The starting design is a nanobody that sits against the strands and neighboring loops of its target, an ASCH domain-containing protein from Eubacteriales.

Target sequence: MLHEMRLKPDPFEGIEAGKKKIEFRLWDEKRRLIKPGDKILFTNTDTGQNILTYVVDIHKADSFVQLKEVLVKKNLIEENDFEPSTMLKYYSSEEEKEYGVVGVEIALLSD

Starting nanobody: QVQLVESGGGLVQPGRSLRLSCAASGYALRKYLVAWYRQAPGKQRELVASILNRALIEYADSVKGRFTISRDNGKNTVYLQMNSLKPEDTAVYYCNVGAGFYWGQGTQVTVSS

All structures and outcomes here come from a prediction model, not from measurement, and real binding may differ. Numbering is sequential along each chain, not by an antibody scheme, and residues are the nanobody's unless marked as the target's.

In CDR1, Lys31, Tyr32 and Leu33 lie along target residues Thr47 to Asn50. CDR2 reaches target Leu2, Lys39, Asn50, Leu52 and Asp111, while Phe101 of CDR3 covers the target's turn between Thr43 and Gly48. Each mutant is built on the best design so far and compared with it, and only improvements are carried forward.

The first mutant has phenylalanine in place of Tyr32 and isoleucine in place of Leu33. The tyrosine hydrogen-bonds to the backbone of target Thr47, and the leucine rests on target Asn50. The pair comes out behind in the prediction. Ile33 gains contact with target Leu41, but Phe32, lacking a hydroxyl, loses the hydrogen bond. Either change could be responsible.

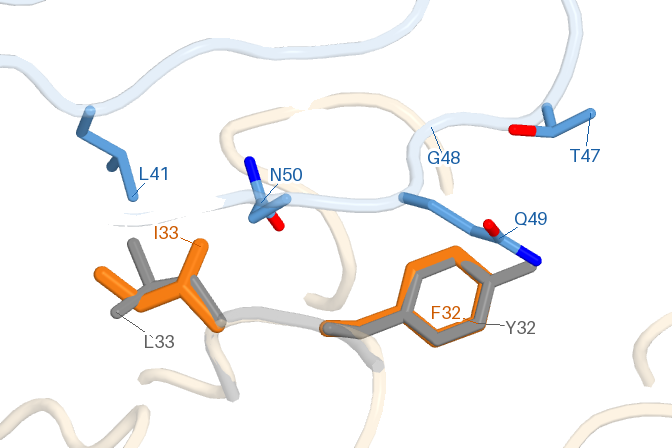
Phenylalanine in place of Tyr32 and isoleucine in place of Leu33, with old side chains gray, new ones orange, and target Leu41, Thr47 and Asn50 blue. Throughout, dashed lines are the polar contacts of just the one model drawn; some don't hold up in repeat predictions, and the text doesn't count them.

Next comes lysine in place of Arg54, a CDR2 residue with a backbone hydrogen bond to target Asp111. Predicted affinity is about the same. Lysine keeps the bond and lies against the aspartate, so either basic side chain seems acceptable.

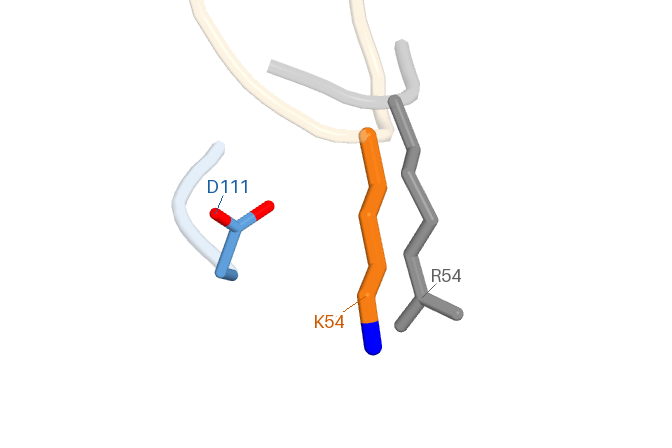
Lysine in place of Arg54, beside target Asp111.

Another mutant combines phenylalanine in place of Leu33, on target Asn50, with aspartate in place of Gly98, a CDR3 residue that grazes target Thr43, Gly48 and Asn50. Predicted affinity falls sharply. The model finds no reliable arrangement for the complex. Both changes add bulk near target Asn50, so crowding is plausible.

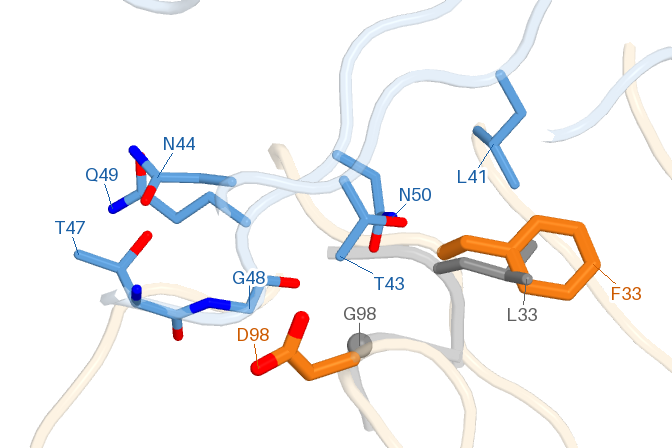
Phenylalanine in place of Leu33 and aspartate in place of Gly98, overlaid on the earlier pose near target Leu41, Thr43, Gly48 and Asn50.

Consider methionine in place of Glu58, which has no stable contact from its position in CDR2, with valine in place of Ala99, which brushes target Thr43 and Asn50 from CDR3. This mutant comes out ahead in the prediction, and both changes are kept. Met58 meets target Leu2, and Val99 adds light contact with target Glu4 and Leu41. Extra nonpolar surface near these leucines may help, though neither change can be credited alone.

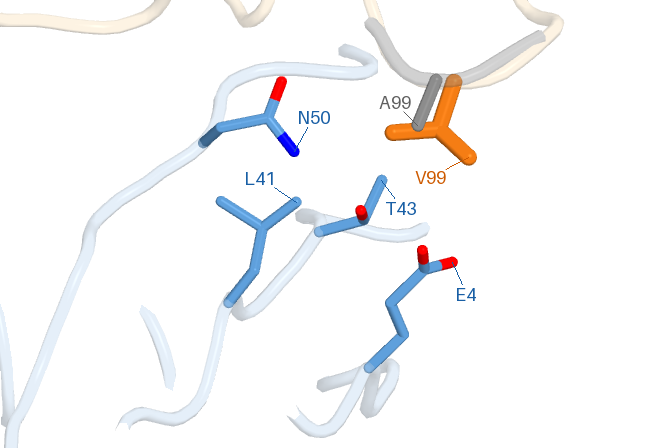
Valine in place of Ala99, near target Glu4, Leu41, Thr43 and Asn50.

In CDR1, asparagine in place of Lys31 alters a residue that leans on target Gln49 and pairs backbone to backbone with target Asn50. Predicted affinity is lower. Both interactions survive, so the contacts do not explain the loss.

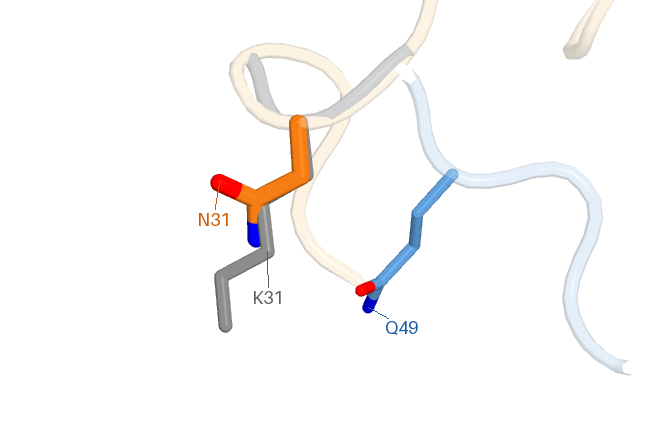
Asparagine in place of Lys31, beside target Gln49.

Now take glutamine in place of Leu56, which sits in CDR2 against target Leu2 and Leu52. The mutant is far less likely to bind, by the model, and cannot be placed with confidence. A polar amide is probably a poor partner for this hydrophobic patch.

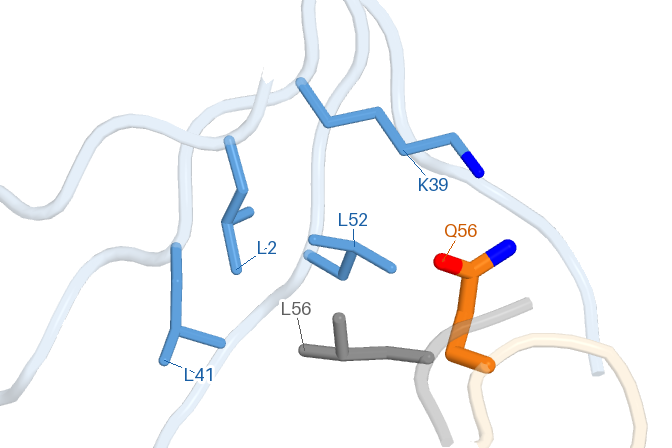
Glutamine in place of Leu56, among target Leu2, Lys39, Leu41 and Leu52.

Proline in place of Gly98 changes the residue that skims target Thr43, Gly48 and Asn50. It is predicted to destabilize the complex greatly, and no dependable pose emerges. CDR3 may need glycine's small size or its backbone freedom, and proline removes both.

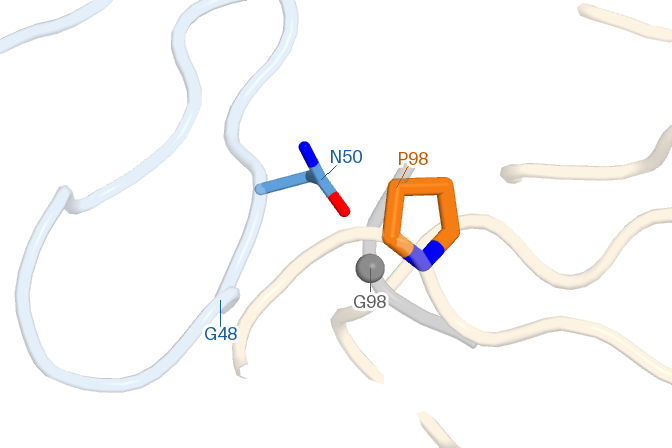
Proline in place of Gly98, overlaid on the earlier pose near target Gly48 and Asn50.

With phenylalanine in place of Arg54, the partner of target Asp111 becomes aromatic. The prediction is essentially level. The backbone bond persists, Phe54 touches target Ser110 and Asp111, and Asn53 gains a hydrogen bond to the backbone of target Leu109, while Met58 leaves target Leu2. Positive charge appears dispensable here.

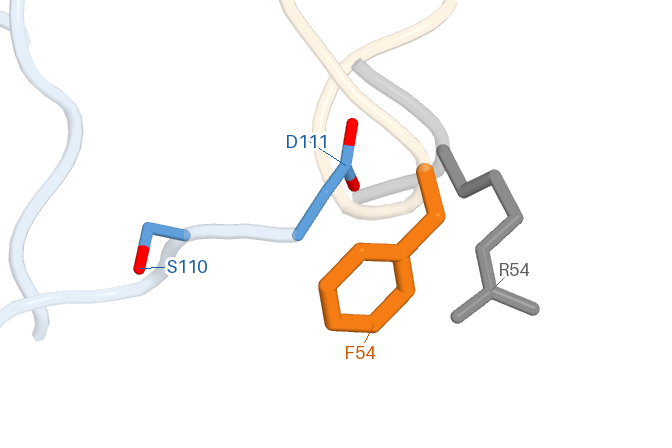
Phenylalanine in place of Arg54, beside target Ser110 and Asp111.

Lysine in place of Arg54, still bonded to target Asp111, returns in the design carrying Met58 and Val99. Predicted affinity hardly moves. This time lysine makes no lasting contact, suggesting that the bond contributes little in this setting.

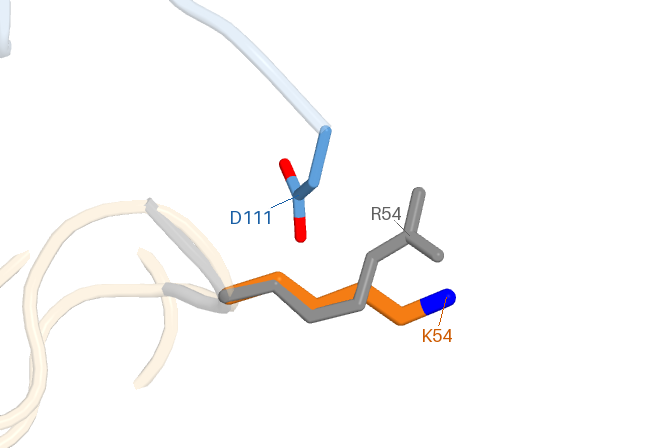
Lysine in place of Arg54, with target Asp111.

Arginine in place of Lys31 comes together with isoleucine in place of Leu56. The lysine lies along target Gln49 and Asn50, and the leucine sits against target Leu2 and Leu52. Predicted affinity is far lower, and the model settles on no trustworthy pose. Isoleucine branches closer to the backbone and may fit the hydrophobic patch poorly, or the larger arginine may not suit position 31, but this pair cannot separate the two.

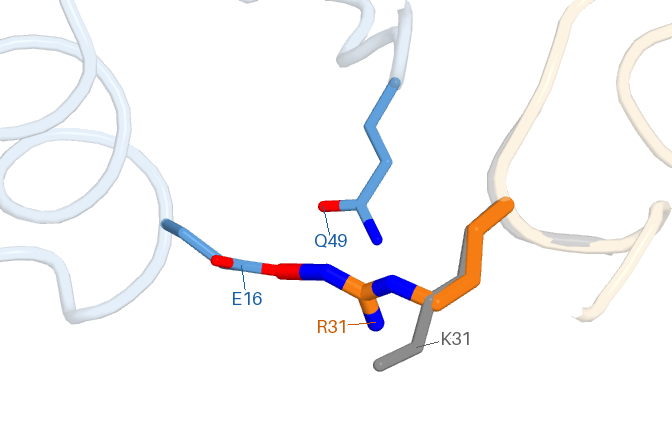
Arginine in place of Lys31, near target Glu16 and Gln49.

In CDR2, glycine in place of Asn53 removes a side chain lightly touching target Leu52, Leu109 and Asp111. By the model, binding is about as likely as before. Gly53 only grazes target Asp111, and Met58 loses target Leu2. The asparagine seems to carry little of the interface.

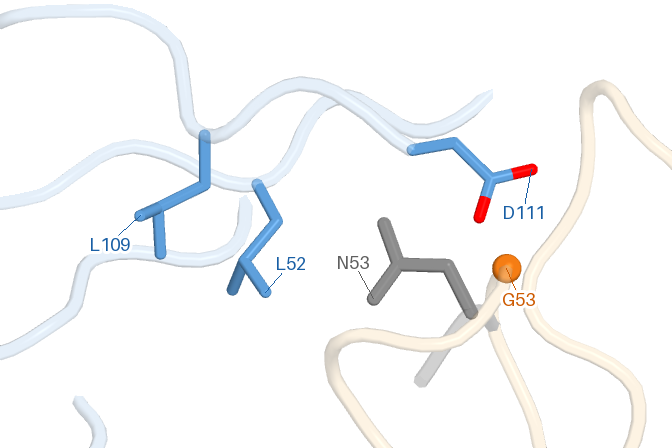
Glycine in place of Asn53, near target Leu52, Leu109 and Asp111.

The next mutant has glutamine in place of Ala55, a CDR2 residue with a backbone hydrogen bond to target Lys39. Predicted affinity rises, and Gln55 joins the best design so far. The same bond remains and no clear new contact appears, leaving the gain unexplained.

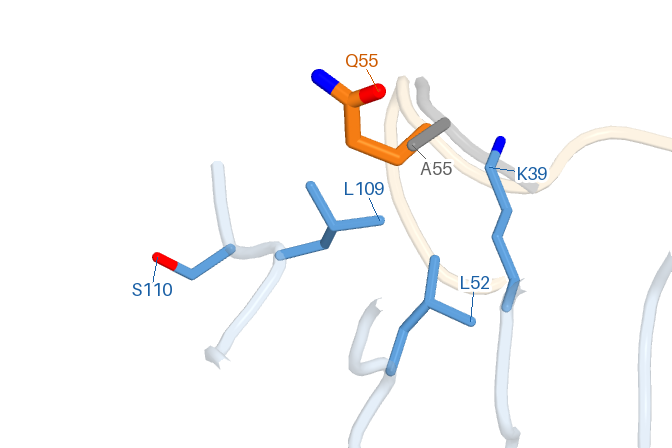
Glutamine in place of Ala55, near target Lys39, Leu52, Leu109 and Ser110.

Phenylalanine in place of Tyr32 is now paired with arginine in place of Tyr102 in CDR3. Tyr32 hydrogen-bonds to target Thr47, which Tyr102 only brushes. The mutant comes out about even in the prediction. Phe32 loses the bond but stays on target Gly48 and Gln49, Arg102 has no regular partner, and Phe101 slips off target Thr45. Unless arginine compensates, the hydroxyl matters little, which casts suspicion on Ile33 in the first mutant.

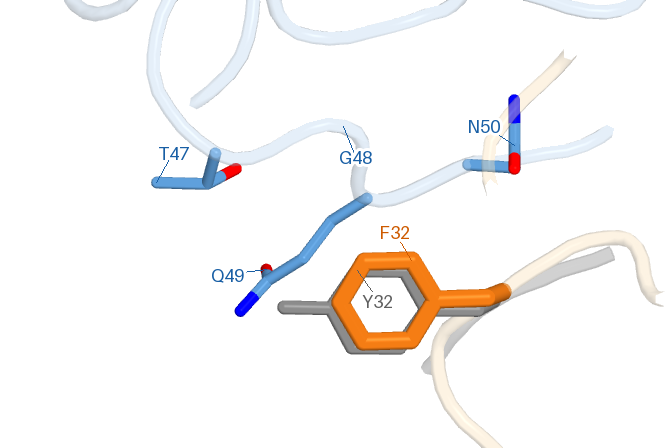
Phenylalanine in place of Tyr32, along target Thr47, Gly48, Gln49 and Asn50.

Two neighbors change together with tryptophan in place of Arg54 and glutamate in place of Gln55, residues that make backbone bonds to target Asp111 and Lys39 respectively. Predicted affinity is much lower. Both bonds disappear, the nanobody's Leu52 parts from target Leu52, and Asn53 loses its hold on target Asp111. Tryptophan may be too bulky, or glutamate may be repelled by that aspartate.

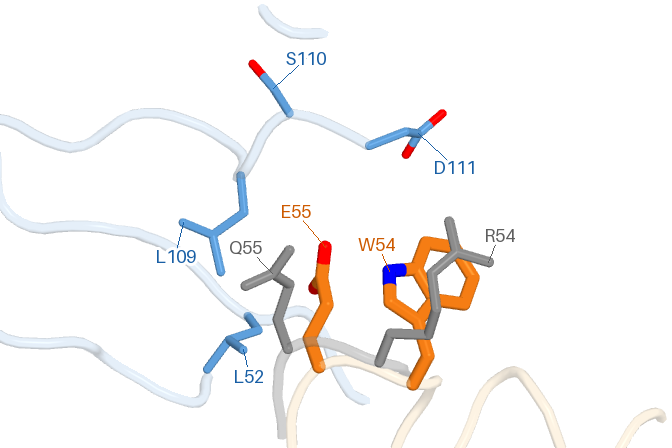
Tryptophan in place of Arg54 and glutamate in place of Gln55, near target Leu52, Leu109, Ser110 and Asp111.

Lysine in place of Arg54, at target Asp111, next accompanies leucine in place of Val99, which lightly meets target Glu4, Leu41, Thr43 and Asn50. The predicted stability of the complex is about unchanged. Both positions retain their contacts, though Phe101 loses target Thr45. Position 99 apparently has room for a larger aliphatic group.

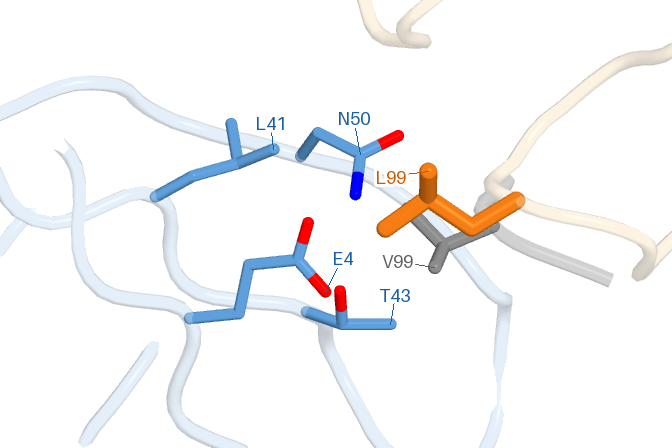
Leucine in place of Val99, near target Glu4, Leu41, Thr43 and Asn50.

Within CDR3, proline in place of Gly98 is combined with leucine in place of Phe101. The glycine skims the target, while the ring covers target Thr43, Thr45, Thr47 and Gly48. This mutant comes out far behind in the prediction. Neither new residue holds a contact, and Val99 settles against target Gly48. Proline alone is already very costly, so the effect of losing the ring is unresolved.

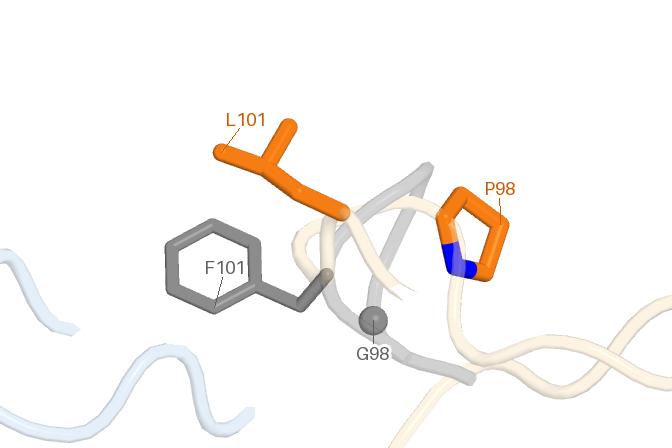
Proline in place of Gly98 and leucine in place of Phe101, with the old nanobody overlaid on the new pose and no target residue near enough to draw.

Take tyrosine in place of Leu33 with phenylalanine in place of the nanobody's Leu52. Both leucines touch target Asn50, and the second also meets target Leu52. The pair is predicted to stabilize the complex and is carried forward. The old contacts remain, while Tyr33 adds target Leu41 and Phe52 adds target Ile51. The rings probably cover the hydrophobic strand surface more fully, though their separate contributions are unknown.

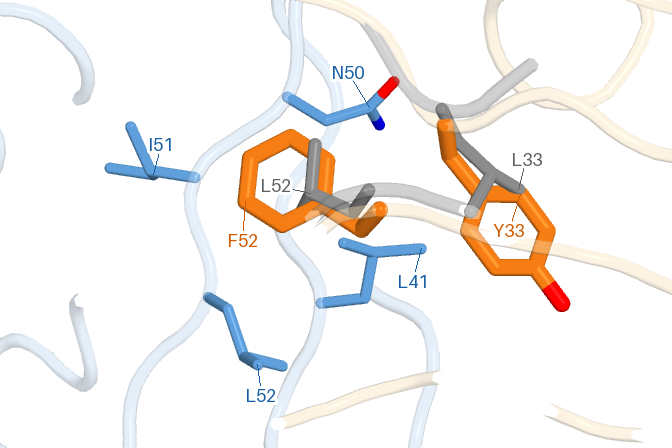
Tyrosine in place of Leu33 and phenylalanine in place of Leu52, with target Leu41, Asn50, Ile51 and Leu52.

A further mutant has leucine in place of Phe52 and glutamate in place of Gln55. The ring spans target Asn50 to Leu52, and Gln55 bonds to target Lys39 and now rests on target Leu109. Predicted affinity falls steeply. Position 52 retains only target Leu52, Glu55 keeps only its backbone bond, and Arg54 lets go of target Asp111. Reduced packing may contribute, as may charge repulsion, since both Glu55 mutants fare badly.

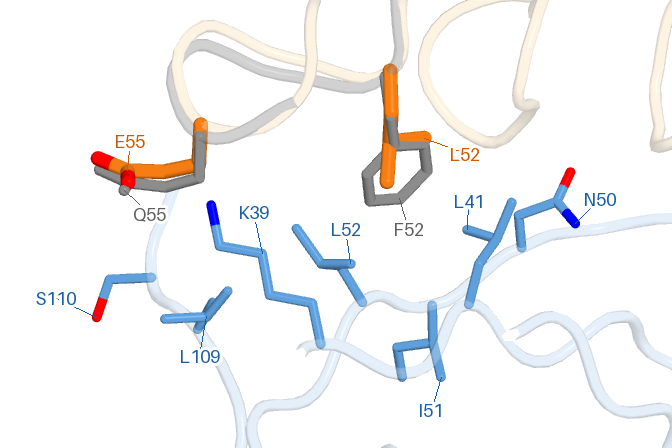
Leucine in place of Phe52 and glutamate in place of Gln55, near target Lys39, Asn50, Ile51, Leu52 and Leu109.

The best design overall carries Tyr33, Phe52, Gln55, Met58 and Val99. It comes out far ahead of the start in the prediction, with an interface modelled at moderate confidence.

Final nanobody: QVQLVESGGGLVQPGRSLRLSCAASGYALRKYYVAWYRQAPGKQRELVASIFNRQLIMYADSVKGRFTISRDNGKNTVYLQMNSLKPEDTAVYYCNVGVGFYWGQGTQVTVSS

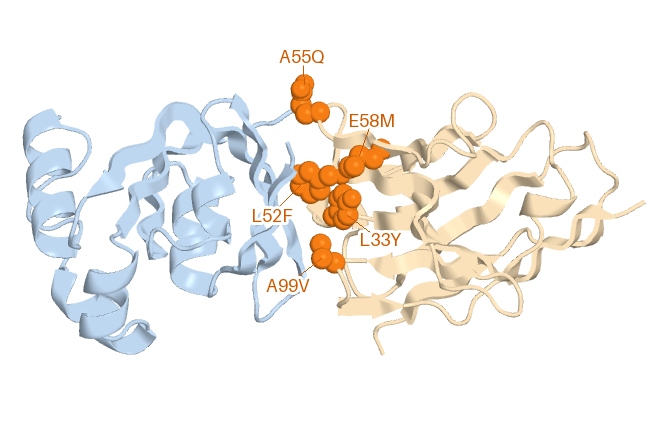
The whole final complex, with the target pale blue, the nanobody pale orange and side chains that differ from the start as orange spheres.

The predictions favor a binder that keeps the backbone hydrogen bonds from positions 31 and 33 to target Asn50 and covers the hydrophobic target residues Leu2, Leu41, Ile51 and Leu52. Tyr33 and Phe52, as a pair, provide that cover along with Leu56, while an aromatic ring at 32 and Phe101 lie over the target's turn. The model prefers lysine to asparagine at 31, glutamine to alanine at 55, and glycine at 98. It also favors Met58 and Val99 together, although neither makes a firm contact in the final complex. Positions 53 and 54 are more forgiving. The changes to avoid are glutamine at 56 and proline at 98, and, on the evidence of paired changes only, aspartate at 98, glutamate at 55, and arginine at 31 combined with isoleucine at 56.